The target was an archaeal transcription regulator of the Lrp/AsnC family.

Target sequence: MVVDHARLGFTNHVFMGVDALPERYLDVGKEFRKVPEIRHAWSSSGDHMFMLELLARDNDHLQDVSDRIRKIAGVTRICPAVVKEALKGEV

Starting binder sequence: SELREMLRRVRSARSSRELRAAADRVEAYLERARRSGDERAIQGSIYLLRRIAELWIERRNGSGPVFFEFPVGDEDDSVVEVLSLLRRLLQ

The two are predicted to dock like this:
Amino acid sequence: MVVDHARLGFTNHVFMGVDALPERYLDVGKEFRKVPEIRHAWSSSGDHMFMLELLARDNDHLQDVSDRIRKIAGVTRICPAVVKEALKGEV
Amino acid sequence: SELREMLRRVRSARSSRELRAAADRVEAYLERARRSGDERAIQGSIYLLRRIAELWIERRNGSGPVFFEFPVGDEDDSVVEVLSLLRRLLQ
């Protein structure tokens, strides 16, 4: 069965781990505030220096946002993970 | 570099005593960096101090990674904030 993606209104919640040069820590964080698709940014004790929450309309949009984040001076790695709708109900 | 050495010490710290020693070292380095106006060293030091605070909390709580809202202030505000946090935690 083919589902009409336009009718589903794909807004994907994406959590993205980001690593950056420690010497750029504050500057990279300031650049995140210039990206409207970033809903939240945290400093993290986990596997990545930053954890970001993104909203994207579709995969092409996510790719564009990811490319902009990757190009921030000092960013060395990004690791996106898409959150499924069902996880939303468990909070 | 001195920043990279301190990062290694933070990563290898196994005890509260080792984390305190790491914090003292980074604070001393931060003070030198501030006197010399070394912006990259200042940012790296802020990152390391926040990392130490995050690890301290994570180890005491044992419930997985810790997330702090990313600081939104300027460099001086970020220094005051992280030093204040550490004083409260490491008492």

All structures and binding changes described here came from computational prediction, and none was measured.

## Round 1: positions 43, 54 and 67

The binder swaps were Q to W at position 43, E to Y at 54 and F to T at 67. Q43 had hydrogen-bonded to the target's Y25–D27 backbone and D27 side chain, E54 to target S43 and S45, and F67 had rested on target W42, S44 and M51. The combination was computed to be unfavorable, so the starting design remained the baseline. The binder shifted, those hydrogen bonds disappeared, and T67 reached only target S44. Lost polar anchoring and thinner packing were both plausible causes.

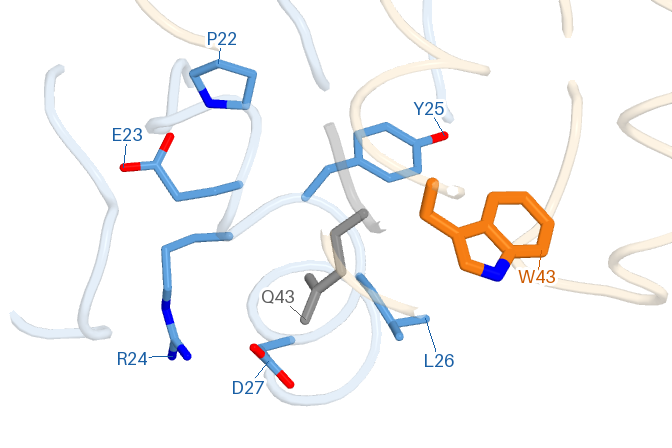
Q to W at binder position 43 beside target P22–D27, with the old side chain gray, the new one orange and target residues blue. Each close-up shows one of several predicted models, with close polar atoms joined by dashes; the text counts only contacts that most of the models share.

## Round 2: position 68

F became I at binder position 68, a strand residue whose backbone paired with target S43. The swap was computed to be favorable and entered the baseline. I68 added hydrogen bonding to target S43, while binder R50, E54 and E58 gained bonds to target S43, S44 and S45, respectively. Beta-branched isoleucine suits strands and may have seated this one better.

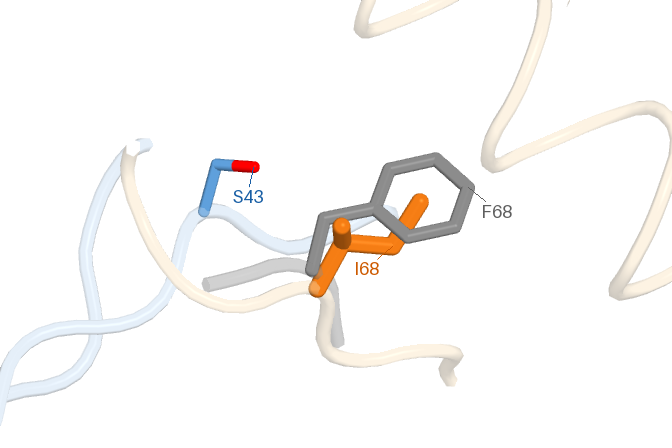
F to I at binder position 68, with target S43.

## Round 3: positions 4, 40 and 47

This round swapped R to Y at binder position 4, R to K at 40 and Y to T at 47. Both arginines had met target E23, R4 through a salt bridge, and Y47 had lain against target P22, Y25 and M49. The set was computed to be strongly unfavorable and was dropped. No reliable binding arrangement emerged, so the cause stayed uncertain, though removing a charge pair and a broad aromatic surface could have contributed.

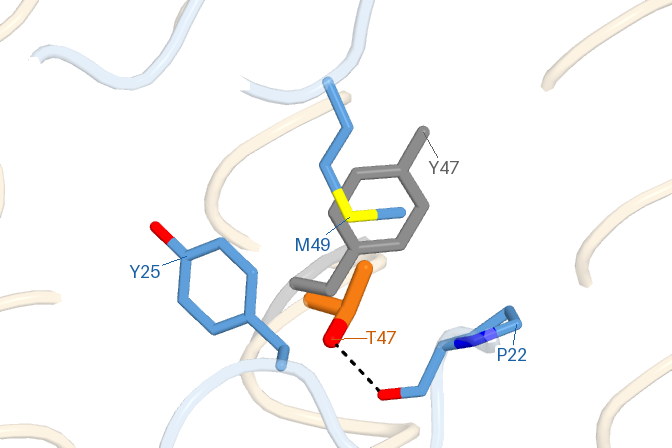
Y to T at binder position 47, with target P22, Y25 and M49.

## Round 4: positions 43, 51 and 65

The binder took Q to V at position 43, R to S at 51 and P to H at 65. Q43 had bonded to target Y25–D27, R51 to the target's S44–G46 backbone, and P65 had touched target G46. Computed to be strongly unfavorable, the variant left the baseline in place. V43 only packed, S51 made no lasting contact, and H65 lay against target S45 and G46. The binder's R4 salt bridge and G44 backbone bond to target P22 also went. Losing hydrogen bonds at both target loops probably outweighed the packing.

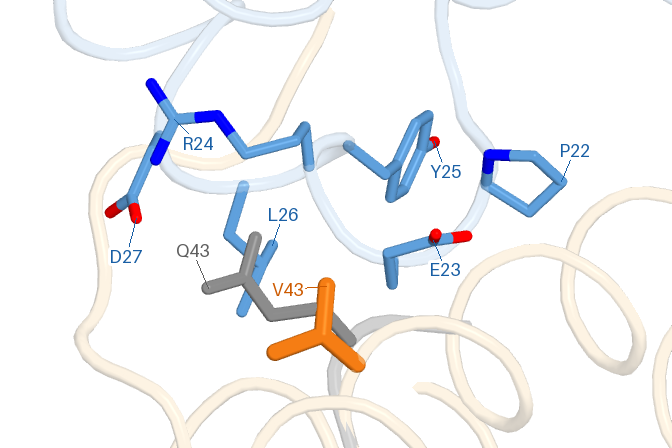
Q to V at binder position 43, with target P22–D27.

## Round 5: positions 51, 54 and 70

The swaps were R to K at binder position 51, E to A at 54 and F to V at 70. R51 and E54 had hydrogen-bonded along target S43–G46. F70 had paired with the target's A41 backbone and packed against its Y25, L26, G29, A41 and F50. Together the swaps were computed to be favorable, and all joined the baseline.

K51 kept backbone bonds to target S44 and G46, while A54 simply rested on target S45. V70 retained the pairing and packed against target A41, W42 and F50. Nearby, binder F67, E69 and P71 gained contact with target L87, W42 and Y25, respectively. Smaller side chains may have allowed a closer fit despite fewer hydrogen bonds, but no swap could be credited individually.

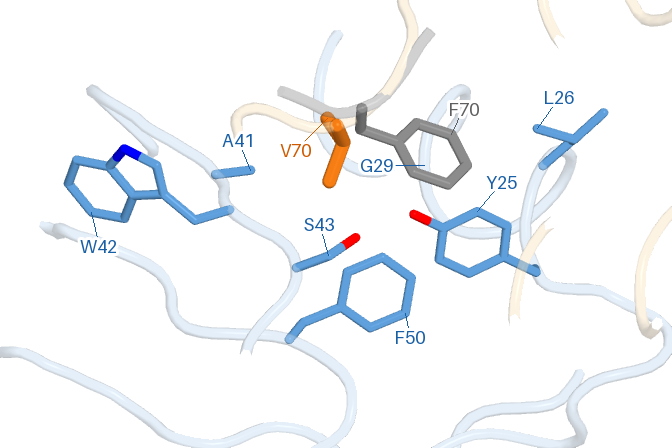
F to V at binder position 70, with target Y25, L26, A41, W42 and F50 among the residues shown.

## Round 6: position 67

Binder F67, lying against target W42, S44, M51 and L87, was swapped to W. This was computed to be neutral and was not kept. The larger ring traded target L87 for F15 and retained the other contacts, suggesting that the patch had room for extra bulk without rewarding it.

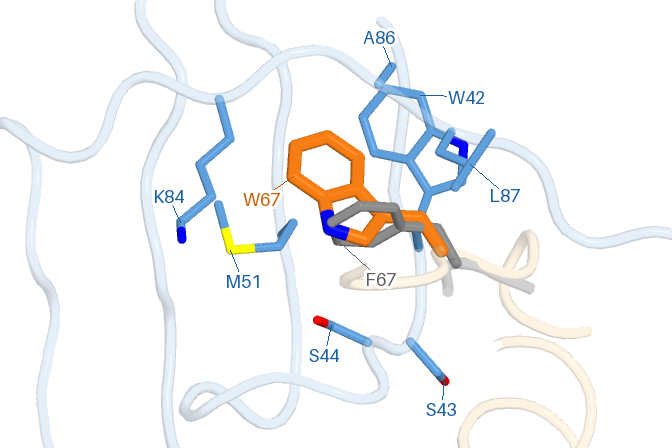
F to W at binder position 67, with target W42, S44, M51 and L87 among the residues shown.

## Round 7: position 47

Y became I at binder position 47, where the ring had covered target P22, Y25 and M49. The swap was computed to be unfavorable, and Y stayed. I47 touched the same residues, so the contacts alone did not explain the decline. A flat ring may have fitted against proline and tyrosine better than a branched chain, consistent with the result involving T in round 3.

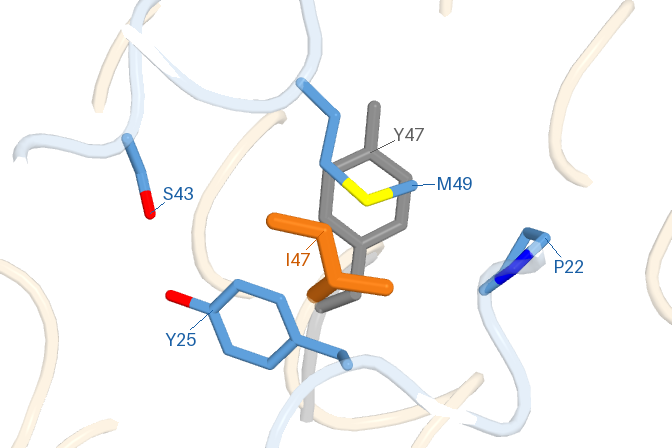
Y to I at binder position 47, with target P22, Y25, S43 and M49.

## Round 8: position 67

Next came F to M at binder position 67, replacing the ring on target W42, S44, M51 and L87. With the swap computed to be neutral, the baseline stood. M67 kept all those contacts except L87. A sizeable hydrophobic side chain apparently sufficed here, whether aromatic or not.

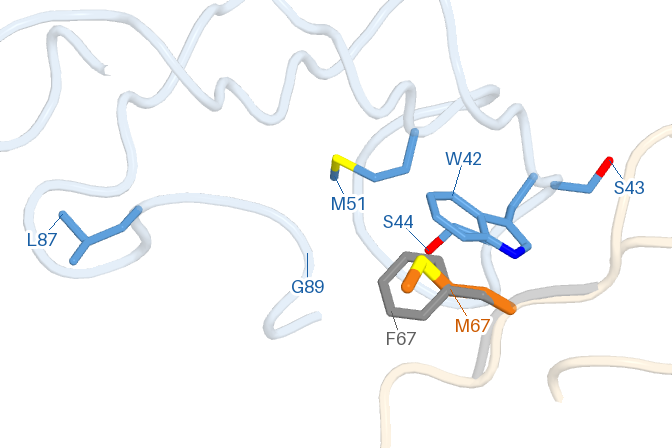
F to M at binder position 67, with target W42–S44, M51, L87 and G89.

## Round 9: position 40

R to K at binder position 40 changed a residue that leaned on target E23. It was computed to make little difference and was set aside. K40 preserved the contact and positive charge, although binder R4 lost its salt bridge to E23. In hindsight, this pointed to position 4 or 47 as the likelier problem in round 3.

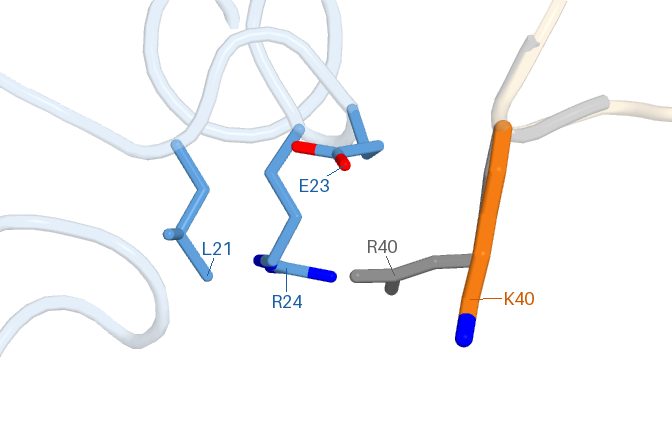
R to K at binder position 40, with target L21, E23 and R24.

## Round 10: positions 40, 66 and 72

The binder received R to N at position 40, V to F at 66 and V to A at 72. R40 had touched target E23, V66 had used its backbone to bond with target S45, and V72 had grazed target R33. This trio was computed to be strongly unfavorable and was discarded. The prediction gave no dependable placement from which to read contacts. Removing positive charge near E23 was one possible cause, but it was never tested alone.

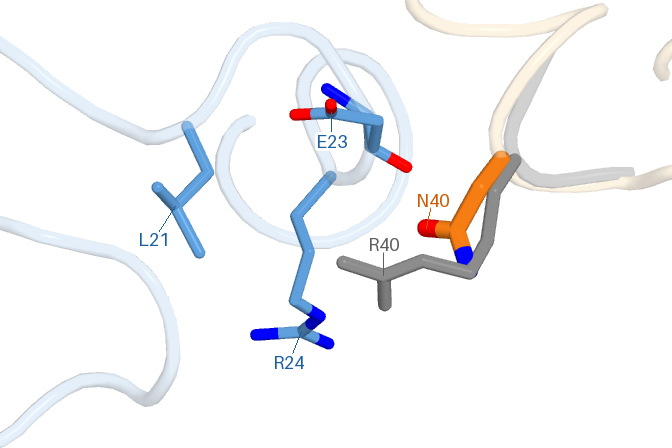
R to N at binder position 40, with the variant overlaid on the earlier design's pose beside target L21, E23 and R24.

## Round 11: position 3

Binder L3, which rested on target E23, was swapped to Y. The change was computed to be neutral, and L stayed. Y3 touched target P22 instead, and binder R4 again lost its salt bridge. Neither that charge pair nor the exact packing at position 3 seemed essential.

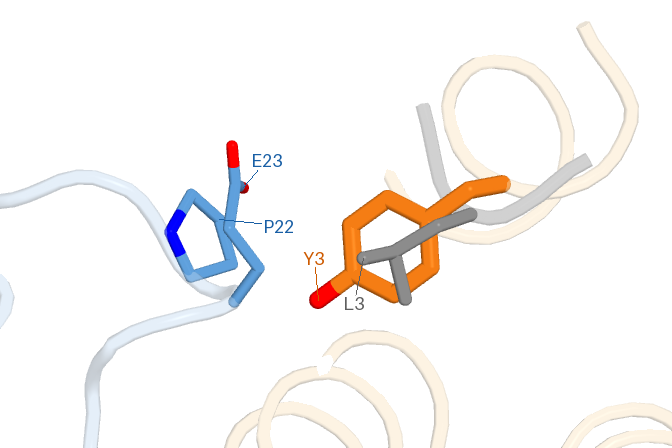
L to Y at binder position 3, with target P22 and E23.

## Round 12: position 46

I became S at binder position 46, which had packed against target Y25 and L26. Serine was computed to be unfavorable and was not adopted. It reached only L26, and binder R50 lost its hydrogen bond to Y25. The small polar side chain probably covered too little of this hydrophobic surface.

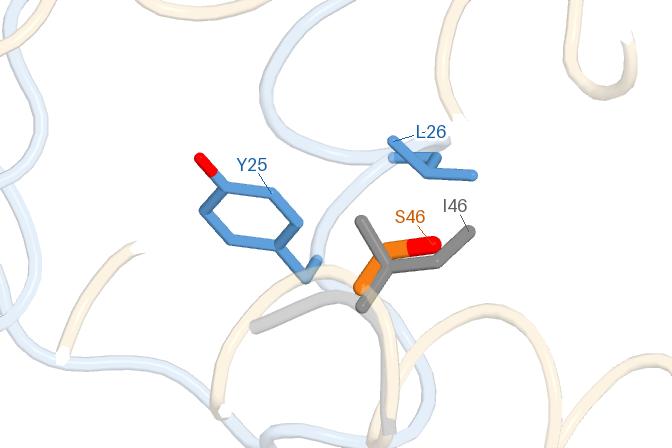
I to S at binder position 46, with target Y25 and L26.

## Round 13: position 69

The swap was E to P at binder position 69, a strand residue touching target W42. Its effect was computed to be negligible, leaving the baseline unchanged. P69 still met W42. Proline lacks a backbone NH, but the strand bonded to the target through neighboring binder residues 68 and 70, which may explain the tolerance.

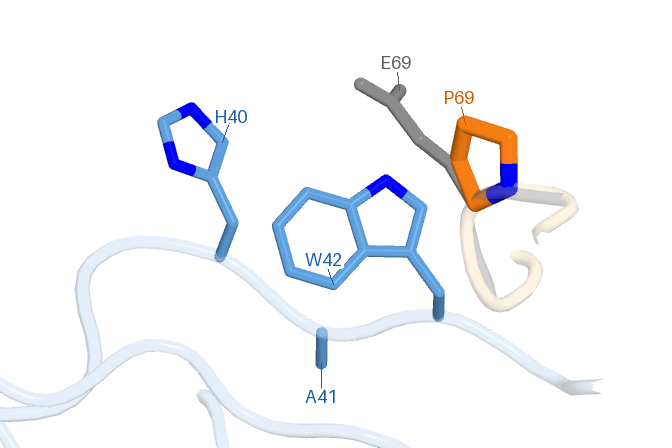
E to P at binder position 69, with target H40, A41 and W42.

## Round 14: positions 43, 55 and 69

This round combined Q to M at binder position 43, L to F at 55 and E to D at 69. Q43 had bonded to target Y25–D27, while L55 and E69 had touched target S45 and W42, respectively. The combination was computed to be strongly unfavorable and went no further.

M43 packed along target E23–D27 without hydrogen bonding, F55 stayed on target S45, and D69 only brushed target A41 and W42. As with W43 and V43, binder G44 lost its bond to target P22. That recurring pattern implicated the missing glutamine amide, although other swaps always accompanied it.

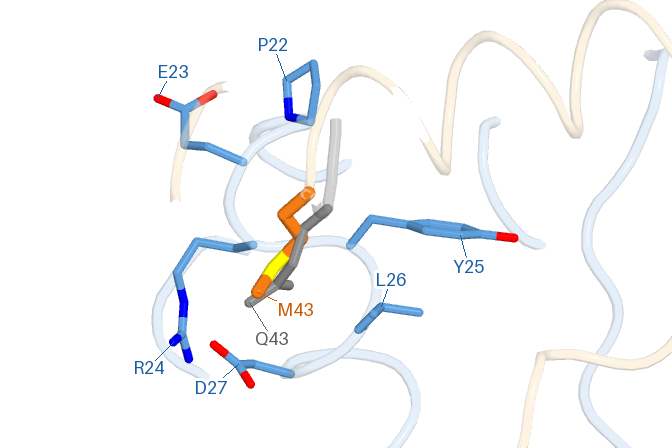
Q to M at binder position 43, with target P22–D27.

## Round 15: position 66

V became F at binder position 66, whose backbone bonded to target S45. Alone, this swap was computed to be neutral, and it was not retained. F66 kept the same bonds, as might be expected of a backbone contact. The result in round 10 therefore probably involved one or both of its other swaps.

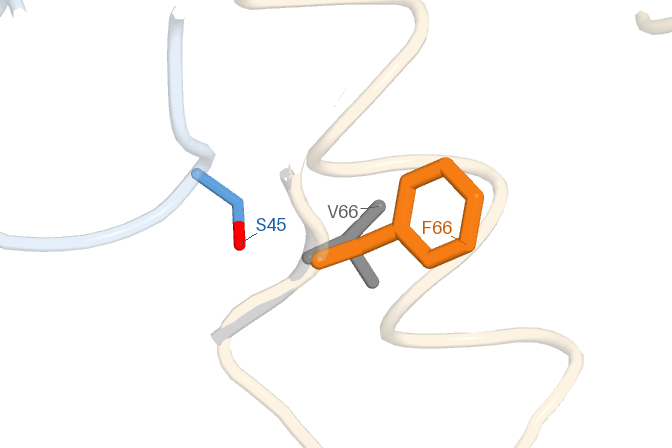
V to F at binder position 66, with target S45.

## Round 16: position 7

Binder L7, only just in reach of target P22, was swapped to H. The baseline held, as the change was computed to have little effect. H7 remained a glancing contact, and binder R4's salt bridge was again lost without evident cost. Position 7 seemed too peripheral to matter much.

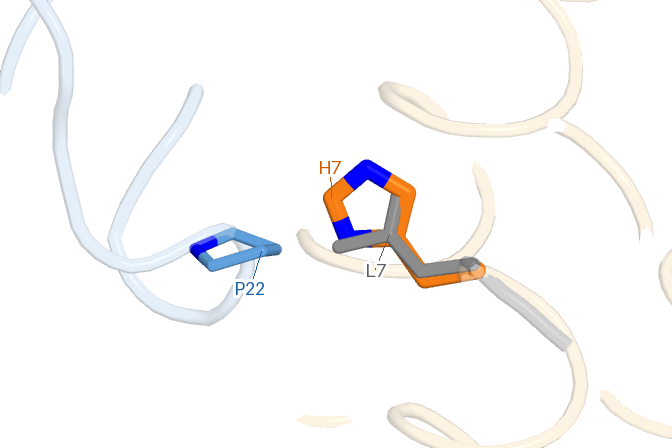
L to H at binder position 7, with target P22.

## Round 17: positions 50, 55 and 65

The binder swaps were R to I at position 50, L to F at 55 and P to L at 65. R50 had packed against and hydrogen-bonded to target Y25, L55 had touched target S45, and P65 had skimmed target S44–G46. The set was computed to be neutral overall and was not carried forward. I50 kept the packing without the bond, F55 stayed on S45, and L65 remained marginal. Barring offsetting effects, the bond to Y25 was dispensable, and F55 was an unlikely explanation for round 14.

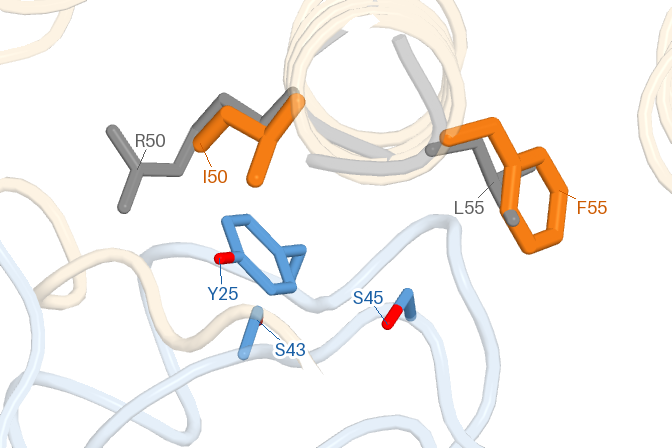
R to I at binder position 50 and L to F at 55, with target Y25, S43 and S45.

## Round 18: positions 7, 51 and 67

The binder took L to V at position 7, K to L at 51 and F to P at 67. L7 had grazed target P22, K51 had bonded to the target's S44 and G46 backbone, and F67 had covered target W42, S44, M51 and L87. These swaps were computed to be unfavorable and were dropped. V7 stayed peripheral, L51 merely touched target S45, and P67 reached only target W42. Binder V66 also lost its backbone pairing with target S45. Lost bonding at 51 and reduced packing at 67 were both plausible causes.

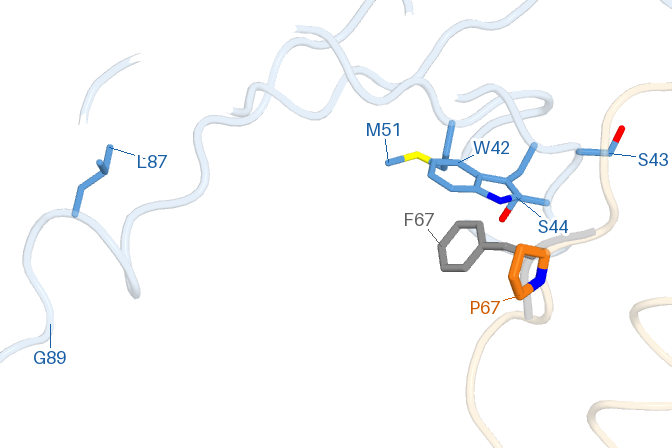
F to P at binder position 67, with target W42–S44, M51, L87 and G89.

## The resulting design

The best design was the baseline from round 5, carrying F to I at position 68, R to K at 51, E to A at 54 and F to V at 70. Its interface was confidently predicted and was computed to be far more favorable than the starting one.

Final binder sequence: SELREMLRRVRSARSSRELRAAADRVEAYLERARRSGDERAIQGSIYLLRKIAALWIERRNGSGPVFIEVPVGDEDDSVVEVLSLLRRLLQ

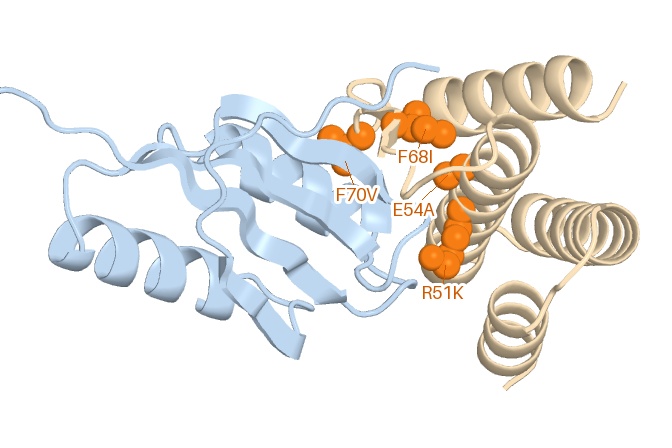
The whole final complex, with the target pale blue, the binder pale orange and side chains that differ from the start as orange spheres.

## What the predictions favored

Around target P22–D27, the predictions favored hydrogen bonding flanked by hydrophobic packing from the binder's third helix. That meant Q at binder position 43, the G44 backbone paired with target P22, a hydrophobic residue such as I at 46, and an aromatic Y at 47. Further along, they favored a long hydrogen-bond donor at binder position 51 to reach the target's S44–G46 backbone, with K51 and a small A54 appearing together in the best design.

Along target A41–S45, they favored backbone pairing through binder positions 66, 68 and 70. Beta-branched I helped at 68, and V at 70 belonged to a favorable combination. Binder position 67 accepted F, W or M against target W42 and M51. Binder positions 3, 7, 66 and 69 tolerated substitution, and 40 accepted either R or K.

The clearest swaps to avoid were I to S at binder position 46 and Y to I at 47, each computed to be unfavorable alone. Evidence from combined swaps also argued, less firmly, against a hydrophobic residue at 43, S or L at 51, and T or P at 67.